A binder for the putative ribosomally synthesized peptide with a nif11-like leader from Prolixibacteraceae faces a mixed chemical problem. The site spans helices and a short loop, where greasy methionines lie among charged and polar groups. An antibody must cover the former while leaving the latter with partners or access to water.

Target sequence, possibly one domain of the protein: MAINDAMKFIRESQKDYELRKQVNQCTPDDLFEKLKALGYEFDQSEFEESINMMHVKCQFEEQANQLMQTDMWFKMLLS

Starting antibody, heavy and light variable domains: VH: QVQLVESGGGLIQPGGSLRLSCAASGFTLSDYLMSWVRQAPGKGLEWVSVIYSETLAKYADSVKGRFTISRDNSKNTLYLQMNSLRAEDTAVYYCARNRSGFTSLDYWGQGTLVTVSS VL: QSALTQPPSASGSPGQSVTISCTGTSSDIVGINFVSWYQQHPGKAPKLMIYEASKRPSGVPDRFSGSKSGNTASLTVSGLQAEDEADYYCSSIDMKKQTQVFGGGTKLTVL

In silico complex, binder last:
């Protein structure tokens, strides 16, 4: 479930240090394959759509700030 | 076709109030973060505000407490309520649509001029 | 004072290349990997030319390119044409406030 997996990954990566640590070890070439092995199947376009969908529903500044930081972190993994 | 059309600018005295409108077409306004950006005559661009949702917005320090960004989803229209206007608020005001993740502004309106003078 | 510094002007001859810089005043304030560039002709709204430092929206000619190094982003206009004469603004994120910020602008003159 592409969008649902991306949103799940976004929420869990904000809370789970060990998940972030594993993801930080990926190269851009193997990132999405490794995410799939961890139970998250989505592509970059679905990640970006999920960030936008979550941003427009934020009720608190901290939520919006965390989403921006998650978005920036993930995009740097692809660079 | 994505289109943004601002209106409601004009001449106002310091301390006055004005409400700007930005009519959106070609997309659903509430699916995107939306921003106001202003440009004083002969000067550069200055970000003013962004709206995330019905309950969350951010503002530049220079307008915080005086300006309120809002939207009416039934009219697909963004607003900027400007209160306690000052001479330094004189500018062309643009509405713009934030690209995903709000790091850039992919569509802009034509702008509406607000002049605050005594 | 802007968190992003641009030269106030730049110039080049037709057919040449011109590079406009955009430097963050503090590495803690500006997300240089997320710089966007806007072109503004007199009396017109700004137009997005580059986003995420180096990506080009559909419809922007490939002679416009973006790059970054250290705390500086650059816009390069190659094959300079008369219609490239405009004001150019960079924009990025103030990392403390997590809000958008613009550079002061660069007037590009085609000689």
């Amino acid at each position: 479930m592409a969008i649902n997996d991306a949103m799940k990954f976004i929420r869990e990566s904000q809370k789970d240090y060990e998940l972030r640590k594993q993801v930080n070890q990926c190269t851009p070439d193997d990132l999405f394959e490794k995410l799939k092995a961890l139970g998250y199947e989505f592509d970059q376009s679905e990640f970006e759509e999920s960030i936008n969908m979550m941003h427009v529903k934020c009720q608190f500044e901290e939520q919006a700030n965390q989403l921006m930081q998650t978005d920036m972190w993930f995009k740097m993994l692809l660079s | 076709q994505v289109q943004l059309v601002e209106s409601g600018g004009g001449l106002i005295q310091p301390g006055g109030s004005l409400r700007l409108s930005c009519a959106a077409s070609g997309f659903t306004l509430s699916d995107y973060l939306m921003s106001w950006v202003r440009q004083a005559p002969g000067k550069g661009l200055e970000w003013v505000s962004v709206i995330y949702s019905e309950t969350l917005a951010k503002y530049a320090d220079s307008v915080k407490g005086r300006f309120t960004i809002s939207r009416d989803n039934s009219k697909n229209t963004l607003y900027l309520q400007m209160n306690s206007l000052r001479a330094e608020d004189t500018a062309v005001y643009y509405c713009a649509r934030n690209r995903s993740g709000f790091t850039s502004l992919d569509y802009w309106g034509q702008g509406t001029l607000v002049t605050v003078s005594s | 004072q802007s968190a992003l510094t641009q030269p106030p002007s730049a110039s080049g001859s037709p057919g040449q290349s011109v590079t406009i810089s955009c430097t963050g005043t503090s590495s803690d304030i500006v997300g240089i990997n997320f710089v966007s560039w806007y072109q503004q002709h007199p009396g017109k709204a700004p137009k997005l030319m580059i986003y995420e430092a180096s990506k080009r929206p559909s419809g922007v000619p490939d002679r416009f390119s973006g790059s970054k190094s250290g705390n500086t982003a650059s816009l390069t206009v190659s094959g300079l044409q008369a219609e490239d004469e405009a004001d150019y603004y960079c924009s990025s994120i103030d990392m403390k406030k997590q809000t958008q910020v613009f550079g002061g602008g660069t007037k590009l003159t085609v000689l």

Numbering runs sequentially along each chain. All structures and effects described here come from computation, not experiment.

## Design 1: heavy 53

Binding with heavy serine 53 to isoleucine is predicted to worsen sharply. Ser53, in CDR-H2, hydrogen bonds to the backbone of target Cys58. Isoleucine has no hydroxyl to make that bond and adds branched bulk, either of which could be costly. The variant cannot be placed reliably on the target.

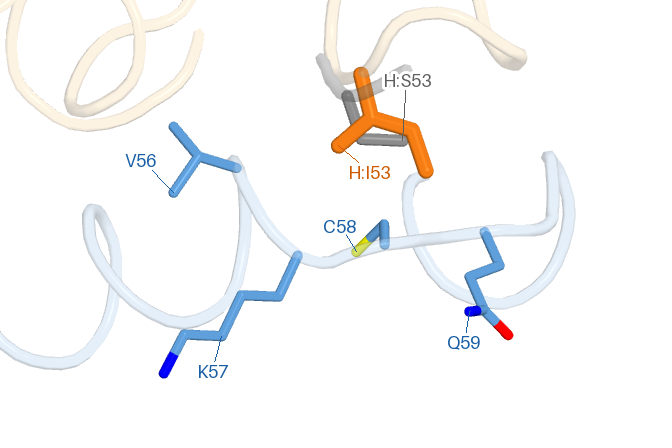
Heavy serine 53 to isoleucine beside target Val56 to Gln59, with the old side chain gray, the new one orange and the target blue. Here and below, any dashes link polar atoms that lie close in one sampled model; some don't hold up in repeat predictions, and the text doesn't count them.

## Design 2: heavy 33

Judged against the starting antibody, the heavy leucine 33 to phenylalanine variant has a far looser predicted hold. Leu33, in CDR-H1, rests against target His55 and Val56. Phenylalanine is also hydrophobic, but its rigid ring may be too large here. No dependable model of the complex emerges to confirm this.

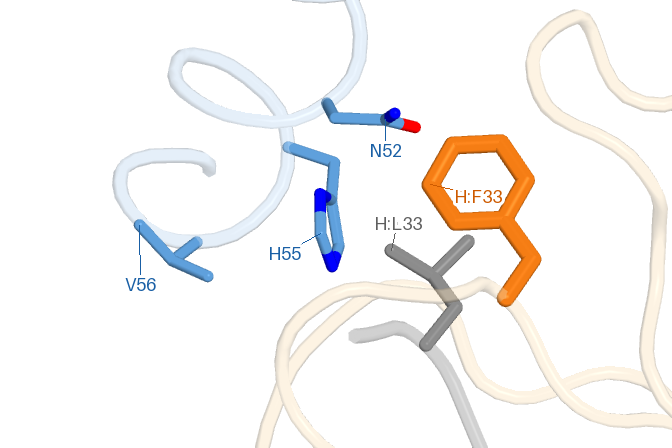
Heavy leucine 33 to phenylalanine near target Asn52, His55 and Val56.

## Design 3: heavy 52, 101 and 102

With heavy tyrosine 52 to proline, glycine 101 to leucine and phenylalanine 102 to leucine in place, the binder is predicted to underperform badly. Tyr52 ordinarily covers target His55 and Ala64, while in CDR-H3 Phe102 meets target Met68 and Gly101 grazes the surface. The swaps remove aromatic rings and constrain the backbone, but the binding geometry is uncertain and none can be blamed alone.

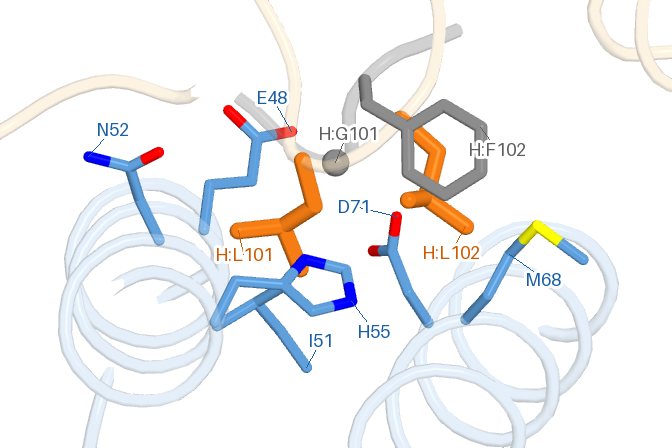
Heavy glycine 101 and phenylalanine 102, each to leucine, laid onto the earlier pose near target His55, Met68 and Asp71.

## Design 4: heavy 32, 53 and 101

Following heavy tyrosine 32 to leucine, serine 53 to glutamine and glycine 101 to arginine, predicted binding is greatly reduced. Tyr32 only brushes target Asn52 and Val56. The other swaps put long side chains where small residues approach the target, so crowding is plausible, though there is no trustworthy pose to inspect.

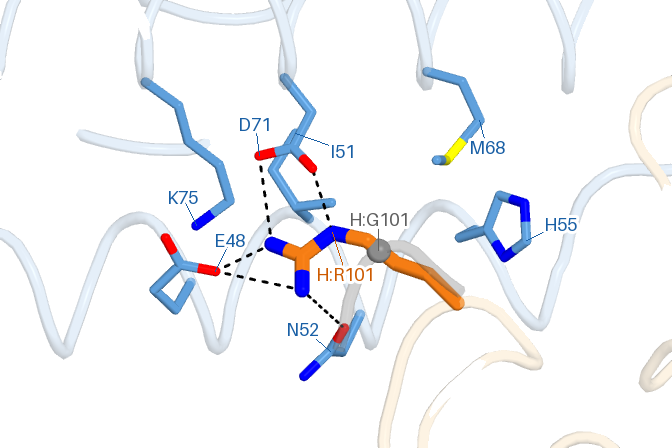
Heavy glycine 101 to arginine among target Glu48, His55, Asp71 and Lys75.

## Design 5: heavy 31

Binding with heavy aspartate 31 to asparagine is predicted to improve. Both residues hydrogen bond through their backbone to target Asn52, so the contacts do not explain the gain. Shedding a negative charge while keeping the shape may suit this acid-rich target. The swap is carried forward in what is now the best design so far.

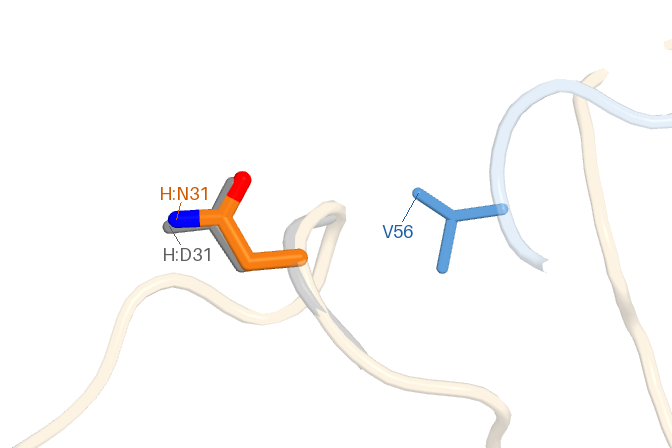
Heavy aspartate 31 to asparagine near target Val56.

## Design 6: heavy 101

Judged against the best design so far, the heavy glycine 101 to serine variant's predicted hold is neither firmer nor looser. Serine turns a glancing contact into packing and a hydrogen bond with target His55. Meanwhile heavy Ser100 loses its bond to the backbone of target Glu48, perhaps cancelling the benefit. Glycine stays.

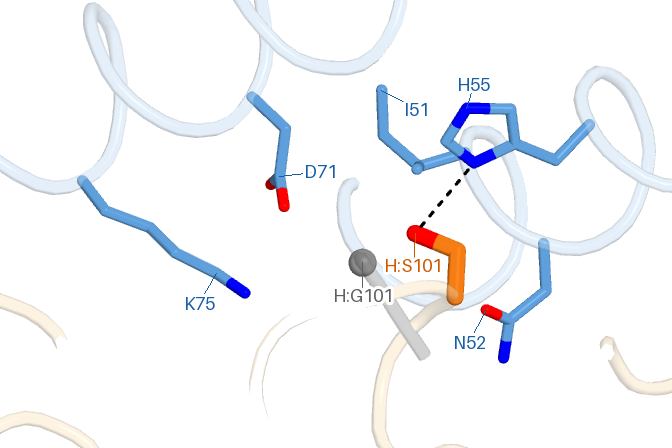
Heavy glycine 101 to serine near target His55, Asp71 and Lys75.

## Design 7: heavy 53 and 101, light 98

With heavy serine 53 to tyrosine, heavy glycine 101 to arginine and light glutamine 98 to serine in place, predicted binding falls far short of the best design so far. Both heavy positions grow considerably, while light Gln98, which lies against target Asn65 and Met68, shrinks. No credible pose results, and the effects cannot be separated.

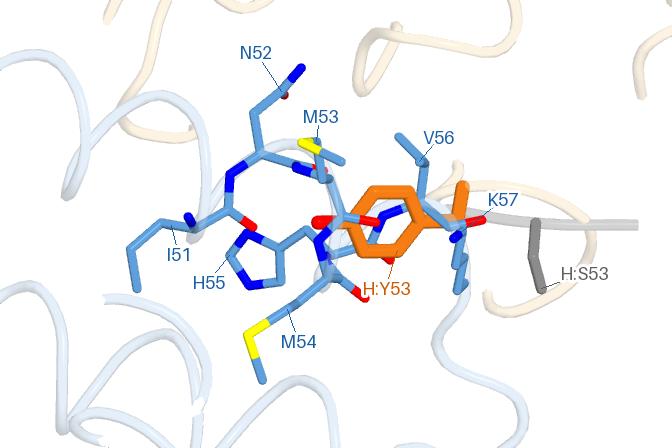
Heavy serine 53 to tyrosine, laid onto the earlier pose beside target His55, Val56 and Lys57.

## Design 8: heavy 55

Following heavy threonine 55 to valine, predicted binding is essentially unaltered. Threonine skims target Cys58 and Gln59, and the similarly shaped valine settles against Gln59. Heavy Ser100 again loses its bond to target Glu48. The hydroxyl at 55 seems dispensable, but the swap is not kept.

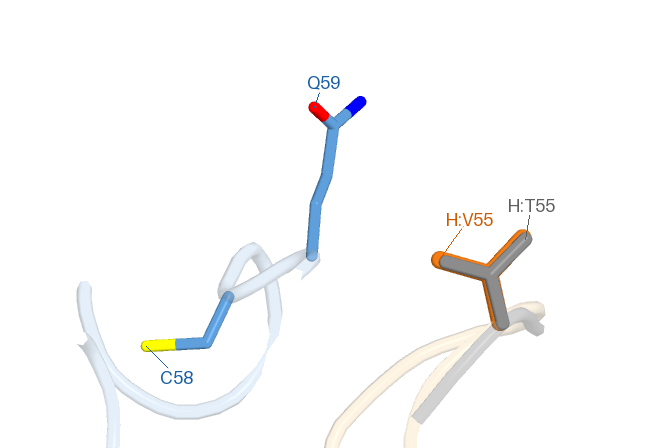
Heavy threonine 55 to valine beside target Cys58 and Gln59.

## Design 9: heavy 56 and 100, light 52

Binding with heavy leucine 56 to phenylalanine, heavy serine 100 to aspartate and light glutamate 52 to leucine is predicted to worsen. Leu56 lies along the target from Cys58 to Glu61; phenylalanine gives up Cys58 and reaches Ala64, and heavy Lys58 stops packing against target Glu61.

The salt bridge to target Lys75 passes from light Glu52 to heavy Asp100, but so does the unfavorable proximity to target Glu48. Repulsion thus appears to be moved rather than relieved. A new backbone hydrogen bond from heavy Gly101 to target Asn52 does not rescue the combination.

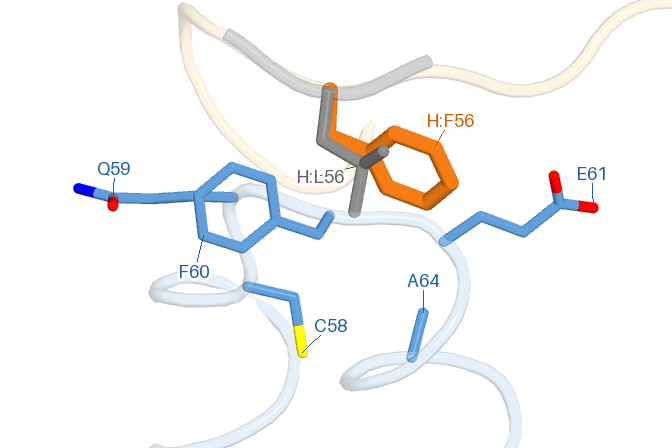
Heavy leucine 56 to phenylalanine along target Cys58 to Glu61 and Ala64.

## Design 10: heavy 53 and 100, light 34

Judged against the best design so far, a variant with heavy serine 53 to arginine, heavy serine 100 to threonine and light phenylalanine 34 to tyrosine has a much looser predicted hold. Light Phe34 covers target Met72, Lys75 and Met76, a largely nonpolar patch where a hydroxyl might lack a partner. However, Ser53 is also replaced, and without a reliable complex the cause remains open.

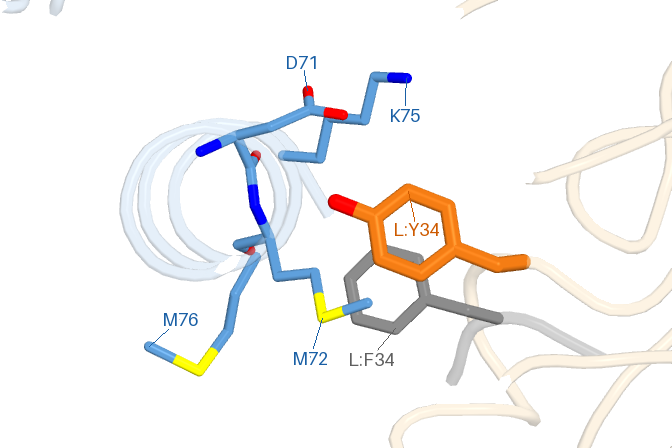
Light phenylalanine 34 to tyrosine near target Met72, Lys75 and Met76.

## Design 11: light 29

With light isoleucine 29 to aspartate in place, the binder is predicted to match the best design so far. Neither residue at this CDR-L1 position keeps contact with the target, which probably explains why so drastic a chemical change passes unnoticed. Isoleucine remains.

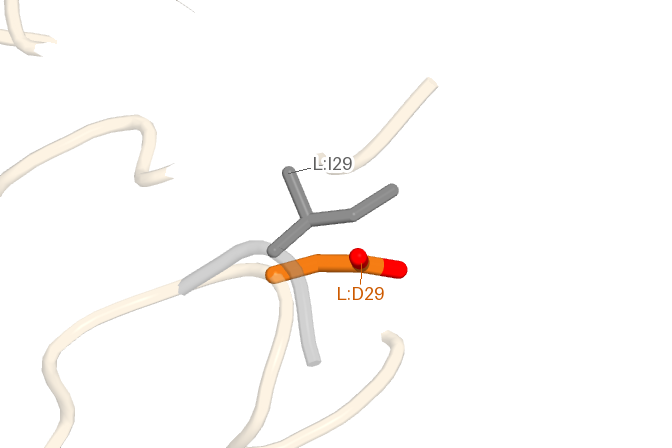
Light isoleucine 29 to aspartate, with no target residue close enough to draw.

## Design 12: light 54

Following light serine 54 to asparagine, predicted binding is about the same. This CDR-L2 position has no lasting target contact before or after, and one small polar group replaces another. The swap is set aside.

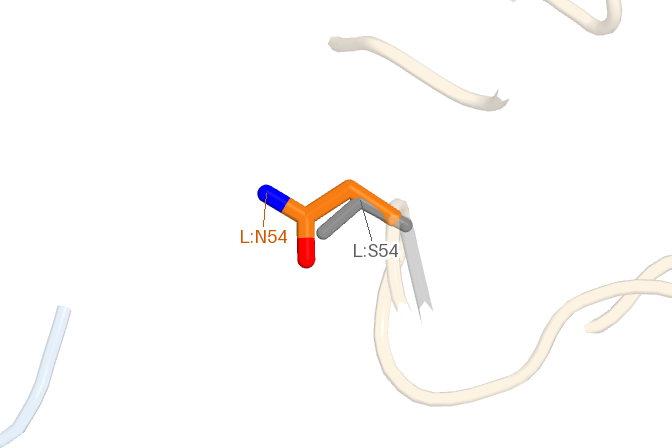
Light serine 54 to asparagine, with no target residue near enough to show.

## Design 13: heavy 53

Binding with heavy serine 53 to tyrosine, this time alone, is predicted to worsen greatly. The ring lies against target Val56, Lys57 and Gln59, and light Ile93 gains contact with target Met72, but the bond to the backbone of target Cys58 is gone. Every replacement tried at 53 is larger than serine, suggesting that the site needs a hydroxyl at short reach more than extra covered surface.

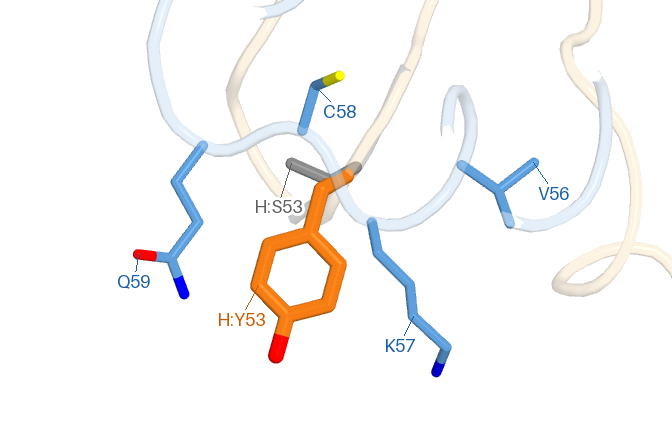
Heavy serine 53 to tyrosine beside target Val56 to Gln59.

## Design 14: heavy 56, 101 and 102

Judged against the best design so far, the variant with heavy leucine 56 to phenylalanine, glycine 101 to asparagine and phenylalanine 102 to tyrosine has a looser predicted hold. Tyr102 keeps target Met68 and adds His55, while Asn101 merely grazes target Asp71 and Lys75. Phe56 again trades target Cys58 for Ala64. Packing is lost between heavy Lys58 and target Glu61, and between light Phe34 and target Met76. The resemblance to design 9 casts suspicion on Phe56 without isolating it.

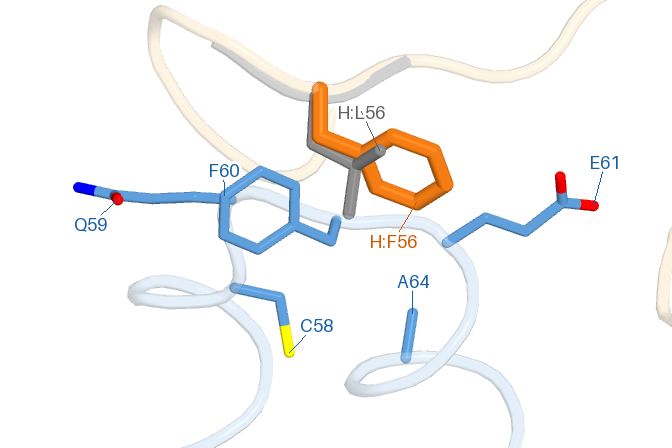
Heavy leucine 56 to phenylalanine near target Cys58, Phe60, Glu61 and Ala64.

## Design 15: heavy 31 and 52, light 33

With heavy asparagine 31 to aspartate, heavy tyrosine 52 to arginine and light asparagine 33 to glutamine in place, the binder is predicted to underperform by a wide margin. Arg52 retains tyrosine's contacts and adds hydrogen bonds to target His55, Asn65 and the Ala64 backbone. Heavy Arg99 also gains a salt bridge to target Glu48.

Yet heavy Lys58 loses target Glu61 and Asn65, possibly displaced by the new positive charge. Restored Asp31 lacks the bond to target Asn52, and light 33 still only brushes target Met76. Added hydrogen bonds evidently need not make up for disrupted ones.

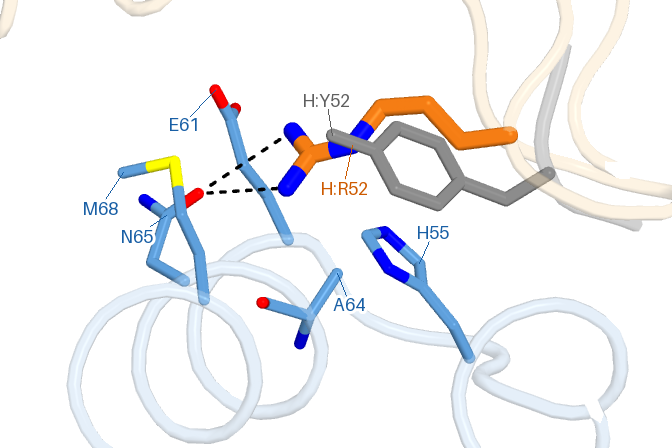
Heavy tyrosine 52 to arginine among target His55, Glu61, Ala64 and Asn65.

## Design 16: heavy 29, 101 and 104

Following heavy leucine 29 to phenylalanine, glycine 101 to serine and serine 104 to alanine, predicted binding is enhanced, and all three swaps are kept. Ser101 now meets target Met68 and hydrogen bonds to Asp71. Heavy Ser100 trades the target Glu48 backbone for Asp71, heavy Arg99 forms a salt bridge with Glu48, and heavy Ser53 gains contact with target Lys57.

Positions 29 and 104 have no persistent target contact before or after. Since Ser101 alone was neutral, they may help by shaping the loops, although no single swap can take the credit.

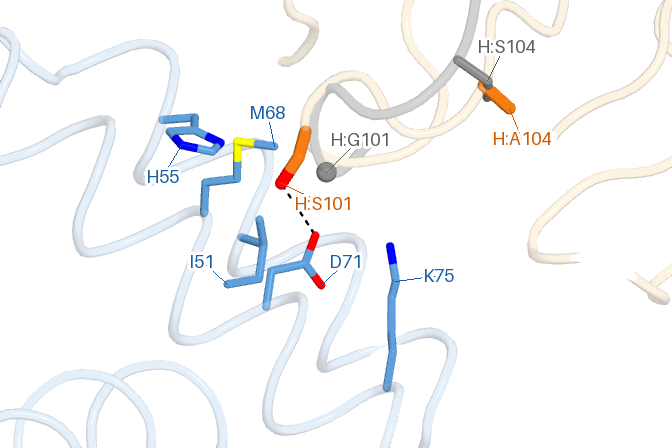
Heavy glycine 101 to serine and serine 104 to alanine, with target His55, Met68, Asp71 and Lys75.

## What the target asks of a binder

Design 16 is the best overall, with a confidently modelled interface and predicted binding far better than at the start. It carries heavy Phe29, Asn31, Ser101 and Ala104.

Final sequence: VH: QVQLVESGGGLIQPGGSLRLSCAASGFTFSNYLMSWVRQAPGKGLEWVSVIYSETLAKYADSVKGRFTISRDNSKNTLYLQMNSLRAEDTAVYYCARNRSSFTALDYWGQGTLVTVSS VL: QSALTQPPSASGSPGQSVTISCTGTSSDIVGINFVSWYQQHPGKAPKLMIYEASKRPSGVPDRFSGSKSGNTASLTVSGLQAEDEADYYCSSIDMKKQTQVFGGGTKLTVL

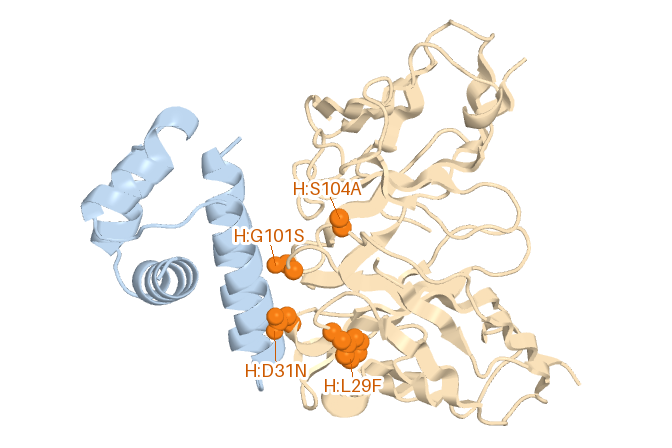
The final complex, with the target pale blue, the binder pale orange and side chains that differ from the start as orange spheres.

The predictions favor small hydroxyl side chains at close approaches: heavy Ser53 at the backbone of target Cys58, and heavy Ser100 and Ser101 at target Asp71, with suitable surrounding residues. They prefer neutral asparagine to aspartate at heavy 31. Charges pair heavy Arg99 with target Glu48 and light Glu52 with target Lys75, while heavy Lys58 engages target Glu61 and Asn65.

Nonpolar contacts complete the modelled interface. Heavy Leu33 and Tyr52 flank target His55, and heavy Leu56 follows the target loop. Heavy Phe102 and light Phe34, Ile93 and Met95 cover the target's methionines.

The clearest swaps to avoid are bulky ones at heavy 53 and phenylalanine at heavy 33. Evidence from combined swaps also argues, less firmly, against replacing heavy Tyr52, enlarging heavy 56 or going beyond serine in size at heavy 101.